# Mutations in a minibinder against ribosomal protein uL6

The target is the large ribosomal subunit protein uL6 of Flavobacterium johnsoniae.

Target sequence: MSRIGKSPIVIPAGVTVEVKDGIITVKGKKGQLVQEFSDVNVTVEGDQVLVERSSDHKDHRAKHGLFRSLISNMVVGVSEGFTKELELVGVGYRASNQGQKLDLALGYSHNIVLEIAPEVSLETISEKGKNPIVKLTSFDKQLLGQVAAKIRGFRKPEPYKGKGVKFVGEVLRRKAGKSA

Starting binder: GPPEERVIFFPDEDRARRLMRIARRLRRQIAEDGGRDPELVRMFRETLPEYREVLREIMRMEREARLAQ

This is the structural model for those sequences.
Amino acid sequence: MSRIGKSPIVIPAGVTVEVKDGIITVKGKKGQLVQEFSDVNVTVEGDQVLVERSSDHKDHRAKHGLFRSLISNMVVGVSEGFTKELELVGVGYRASNQGQKLDLALGYSHNIVLEIAPEVSLETISEKGKNPIVKLTSFDKQLLGQVAAKIRGFRKPEPYKGKGVKFVGEVLRRKAGKSA
Amino acid sequence: GPPEERVIFFPDEDRARRLMRIARRLRRQIAEDGGRDPELVRMFRETLPEYREVLREIMRMEREARLAQ
């Protein structure tokens, strides 16, 4: 198995990558990210980032995959960004926002207000005849996923009618009601 | 069930911890190097203000969440 493993990470226009003393800094138009790494060799050659294992040891192979994927996500995140959409399935469910404050009506006795870190851009979409959508965008893929999971967790889809908060495109297994 | 609190905040605590670790590491490396590597100094000057800004946002969000309770 090659010490390089996967292909180099291409640095797109407008993204800068600096590596010094086990720290990688990735800057782009959407933001910047700084990350420690260990047990891998990270170098910048021209418009590419190379991630190499220090050895063929099992622990180093695992870290190679981890940091290669993490660095790739940093580059994509600060250049293109990542988007996650949540759909509110249920009669009377509503979503609105004022800046970074998300207000959710999910059928409880009170609304839920979630204020999220400014690194995640928040948009709510309401169209007549369609389920409300919460759209999240960030340069930070891990933070984006955590925020999206938090929102989904406020009311996970129920198995019988599918009511709840789901990821757009998520396929839900629904149970039949009582059988005759 | 529903959350106990009516207002919940979700700050970027992981980024704050990471920036703090990196700033401390850079400060140690600069001290060991005697300040001779200008790239380490530049990285530290960029990292520390970023950490402070993220921390300030976390504190603001916590204060606003408590006032909304």

All structures and outcomes here are computed predictions, not laboratory measurements.

## The N-terminal segment and the two helices

The first candidate, P3R/F10I/P11F, is predicted to be strongly deleterious relative to the starting design, which serves as the baseline. The binder's Pro3 originally rests against target Ile112 and Phe154, while its Phe10 forms backbone hydrogen bonds with Glu115 and Ala117 and contacts Ile116, Gln146, Val147 and Lys150. The mutant cannot be placed reliably on the target, so its contacts are unknown.

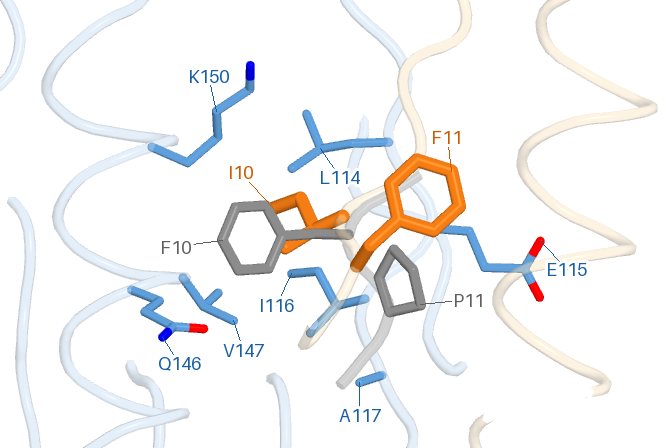
F10I and P11F near target Ile116, Gln146 and Val147, with old side chains gray, new ones orange and target residues blue. Only one of the repeated predictions is pictured each time, with dashes for its possible hydrogen bonds; a bond that most other predictions lack is treated as absent in the text.

L40M/E46P/V54F/R60T is also predicted to be highly deleterious, leaving the binding mode unresolved. It removes two salt bridges, from binder Glu46 to target Lys27 and from binder Arg60 to target Glu115. Proline, which cannot donate a backbone hydrogen bond, may also distort the second helix.

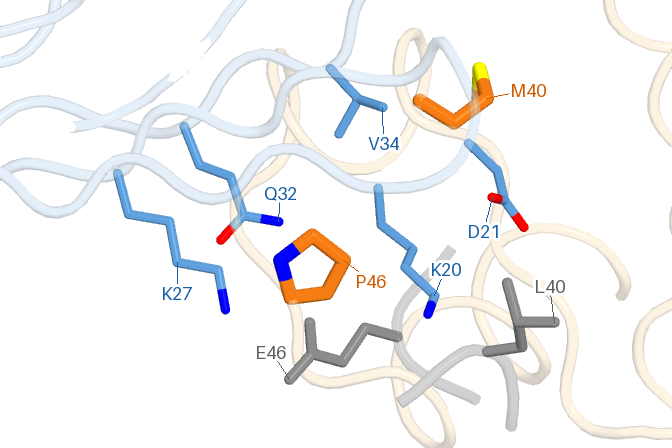
L40M and E46P, overlaid on the baseline pose, near target Lys20, Lys27 and Gln32.

A large deleterious effect is predicted for D12Y/R15H/R25L/R42H, which yields no dependable complex. The binder's Arg15 and Arg42 pair with target Glu119 and Glu18, and its Arg25 hydrogen-bonds to the backbone of target Asp21. Losing all three arginines plausibly matches this acidic surface poorly.

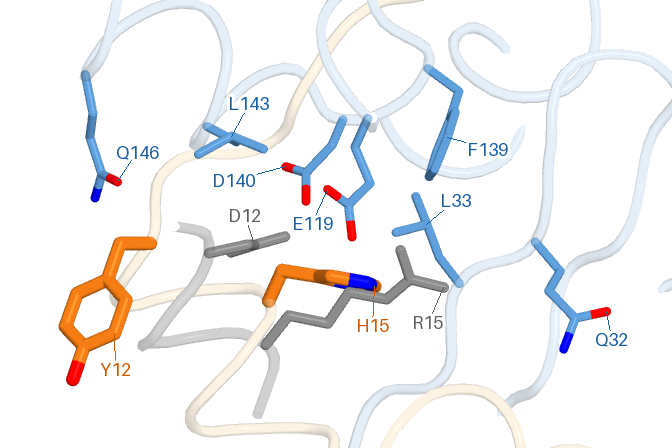
D12Y and R15H, overlaid on the baseline pose, near target Glu119, Phe139 and Asp140.

I8V/L19R/E50M is predicted to be severely deleterious, with no settled placement. Valine shortens binder Ile8, which lies against target Leu114 and Phe154. The other mutations put a charge near target Val34 and remove a hydrogen bond to target Gln32, and any of the three could be responsible.

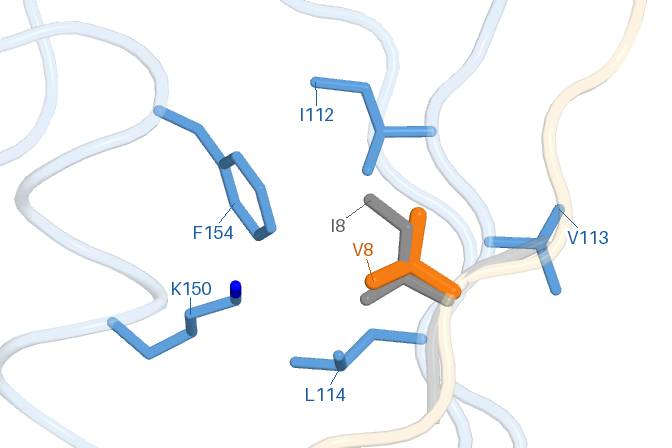
I8V beside target Val113, Leu114 and Phe154.

For L40E/R60W/E64I, the prediction is again strongly deleterious and the arrangement uncertain. Replacing binder Glu64 removes a like charge near target Glu115, but the candidate also gives up Arg60's salt bridge to that residue and changes the leucine that rests on target Lys20.

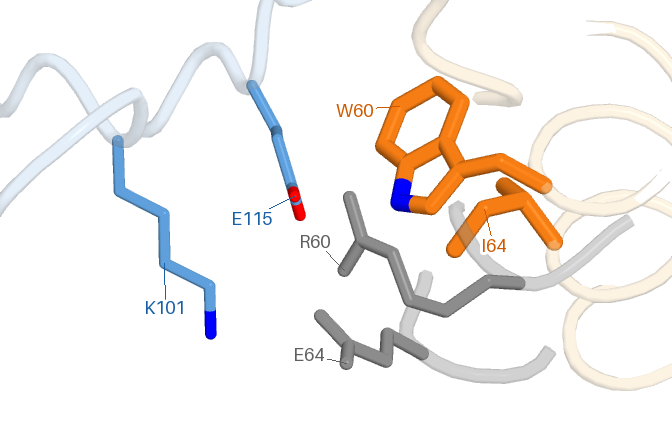
E64I and R60W, overlaid on the baseline pose, near target Lys101 and Glu115.

V7L/R15T/R25K/E46D is predicted to be markedly deleterious and has no trustworthy docked structure. Three mutations are conservative, yet they alter the binder side chains reaching target Val113, Asp21 and Lys27. Threonine at position 15 cannot reproduce the salt bridge to target Glu119.

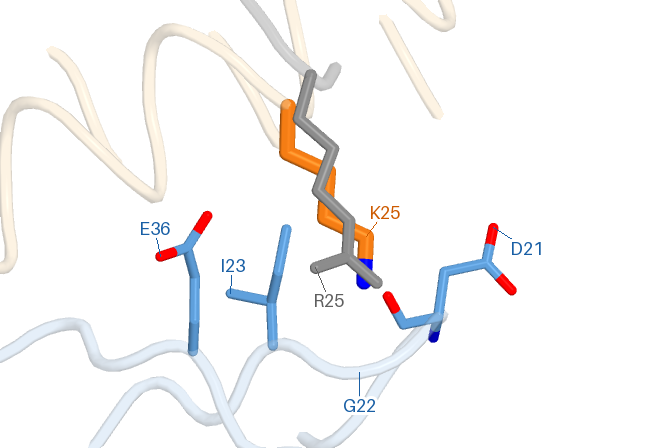
R25K, overlaid on the baseline pose, near target Asp21, Ile23 and Glu36.

## Binder positions facing Glu119 and His110

V54E alone is predicted to be strongly deleterious. The binder's Val54 only grazes target Glu119, and the mutant's position is unclear. Charge repulsion is possible, as is disturbed packing within the binder, which could also apply to the earlier phenylalanine.

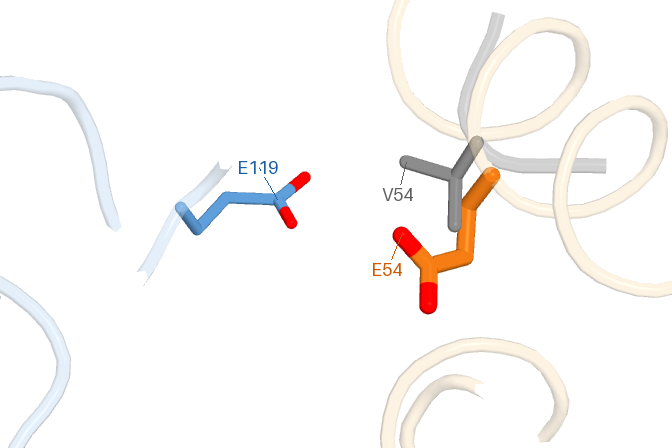
V54E beside target Glu119.

The prediction for R6Y is likewise highly deleterious, with no well-defined complex. Binder Arg6 lies against target His110 and forms a backbone hydrogen bond with Val113. Tyrosine could in principle do both, so the contacts do not explain this result.

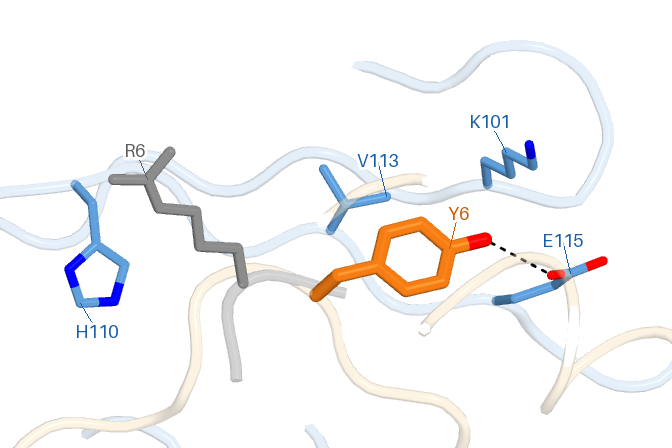
R6Y near target His110, Val113 and Glu115.

R15W is predicted to be severely deleterious and leaves the binder without a clear placement. Tryptophan might preserve Arg15's contact with target Phe139, but not its salt bridge to Glu119. Together with the histidine and threonine candidates, this suggests that a long, positive side chain suits the site.

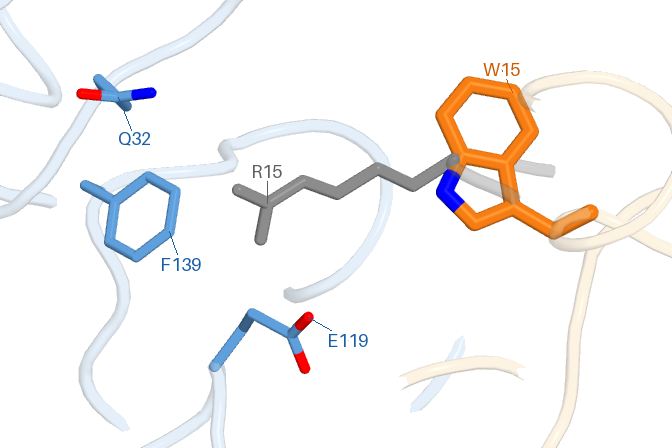
R15W, overlaid on the baseline pose, near target Glu119 and Phe139.

D12N is predicted to be beneficial and becomes the baseline. The binder's Asp12 sits close to two target acids, Glu119 and Asp140. Asparagine, similar in size but uncharged, keeps the contact with target Leu143 and hydrogen-bonds to Glu119. The gain probably comes from exchanging repulsion for a hydrogen bond without adding the bulk of the tyrosine tried earlier.

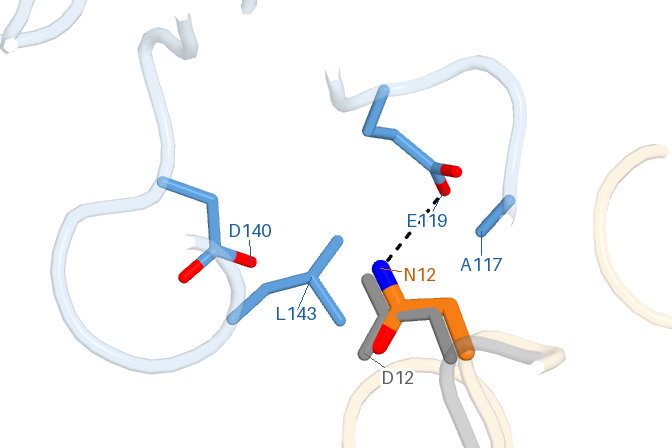
D12N among target Glu119, Asp140 and Leu143.

## The strand around Val113 and the surface near Gln32

E4P/R6I/F10M/A68L is predicted to be beneficial, and all four mutations are carried forward. Binder Pro4 contacts target Asn111 and Val113, where the glutamate had no stable partner. Ile6 trades the arginine's interactions for side-chain contact with Val113, and Leu68 newly reaches target Lys101.

Surprisingly, binder Met10 retains none of the phenylalanine's extensive contacts, and Pro3 leaves target Ile112 and Phe154. Meanwhile, binder Glu5 gains hydrogen bonds to target His110 and the backbone of Asn111. The segment appears to have shifted along the target strand, and no single mutation can be credited.

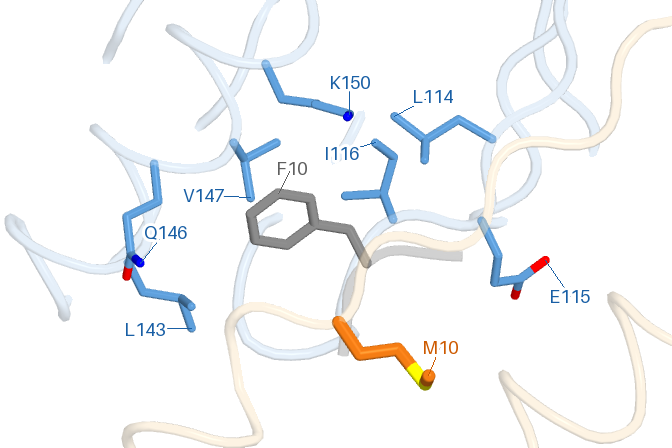
F10M near target Ile116, Gln146, Val147 and Lys150.

A further beneficial effect is predicted for E46Q/E50L/E57N, which becomes the new baseline. Binder Gln46 exchanges the salt bridge with target Lys27 for a hydrogen bond to Gln32, while Leu50 lies against Gln32 instead of hydrogen-bonding to it. Asn57 keeps contact with target Pro118 and adds a hydrogen bond to Glu119. Binder Asn12 regains its own bond to Glu119, although Arg15 loses its salt bridge there. Shedding three negative charges may suit this partly acidic face, but the individual contributions are not separated.

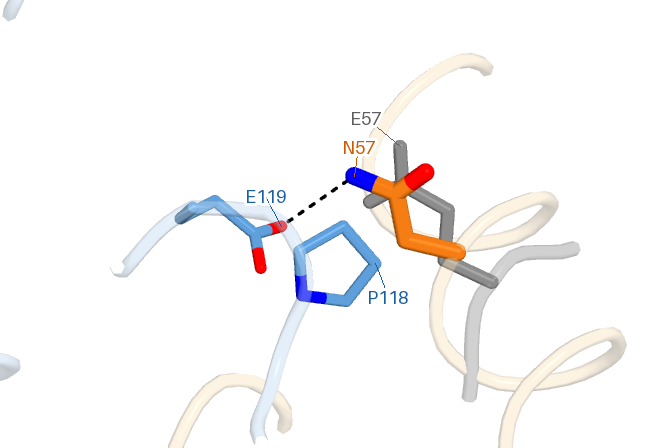
E57N beside target Pro118 and Glu119.

P3R/N12D/L50E/L68R is predicted to be strongly deleterious against this baseline. Binder Arg3 and Glu50 form hydrogen bonds to target Asn111 and Gln32, but Asp12 again faces the negative charges of target Glu119 and Asp140. Arg68 replaces the leucine's contacts with a positive charge beside target Lys101. These repulsions probably outweigh the new bonds, consistent with the isolated D12N result.

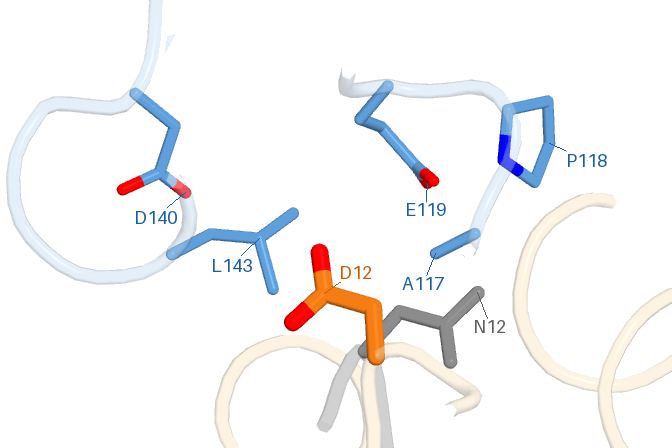
N12D near target Glu119, Asp140 and Leu143.

I6L/V7I/R21N/L50A also has a large deleterious effect in the prediction. In the baseline, binder Val7 bonds to the backbone of target Val113 and nestles against Leu114 and Phe154, much as Ile8 did initially. Ile7 keeps only marginal contact with Val113, while Leu6 takes up backbone pairing with Asn111 and Val113, suggesting another shift of the segment. Binder Asn21 also loses the salt bridge to target Glu36, and Ala50 no longer reaches Gln32.

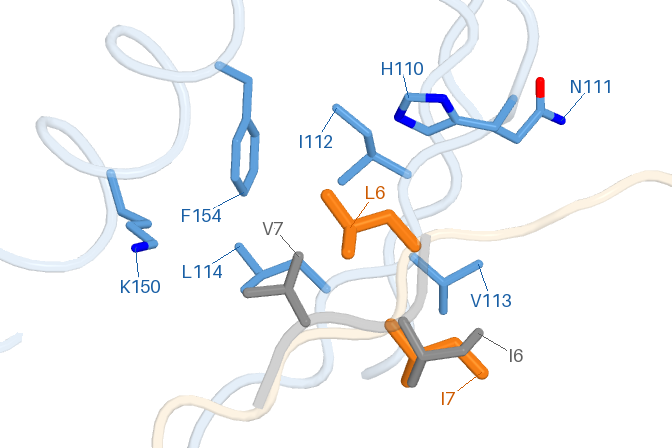
V7I and I6L near target Val113, Leu114 and Phe154.

## The first helix near Asp21 and Gln142

P2Y/R18H/Q29D/T47A is predicted to be deleterious, so the baseline stands. Binder Tyr2 loses the proline's contact with target Ser109, and His18 touches Gln35 instead of hydrogen-bonding to Gln142. Asp29 replaces a hydrogen bond to the backbone of target Asp21 with a like charge nearby, a plausible penalty. Ala47 gives up only a faint contact with target Val34.

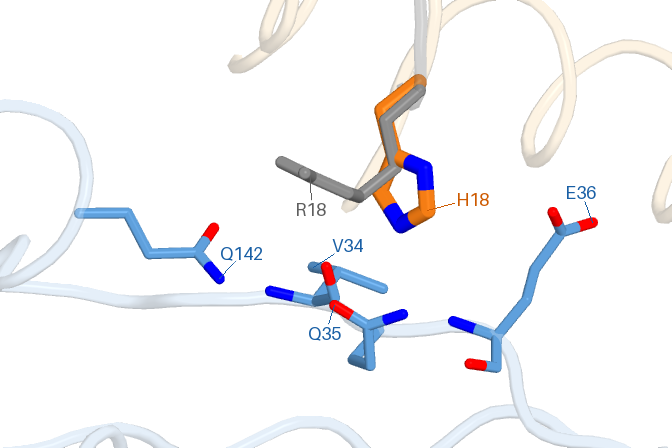
R18H near target Gln35 and Gln142.

## The interface as a whole

The best design combines D12N, E4P/R6I/F10M/A68L and E46Q/E50L/E57N. It is predicted to be a large improvement on the start, with a confidently modelled interface.

Best binder: GPPPEIVIFMPNEDRARRLMRIARRLRRQIAEDGGRDPELVRMFRQTLPLYREVLRNIMRMEREARLLQ

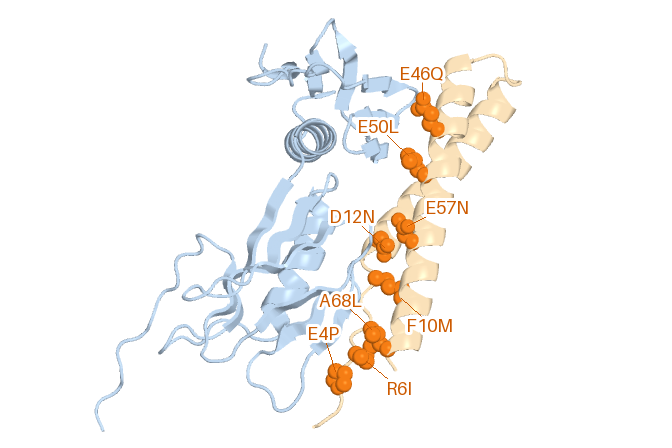
The final complex, with the target pale blue, the binder pale orange and side chains that differ from the start shown as orange spheres.

Along the target strand at Asn111 and Val113, the predictions favor backbone pairing from binder positions 5 and 7, supported by nonpolar Pro4 and Ile6. Val7 covers target Leu114 and Phe154, and Phe9 meets Gln146 and Lys150. Even conservative mutations in this segment warrant caution, because its alignment can apparently shift.

Around target Glu119, the predictions favor small, neutral hydrogen-bond donors: asparagine at binder position 12, the only benefit shown in isolation, and at 57. The binder's Ile22, Leu26 and Met43 supply hydrophobic contact with target Ile23, while Gln46 and Leu50 meet Gln32, and Leu68 meets Lys101. Arginines at binder positions 21, 25 and 42 complement target Glu36 and Glu18. Arg15 is worth keeping too, although it now contacts target Phe139 and the backbone of Gln32.

The predictions disfavor acids at binder positions 12 and 54 and, less certainly because those mutations came in groups, an acid at 29, a positive charge at 68 and proline within the second helix.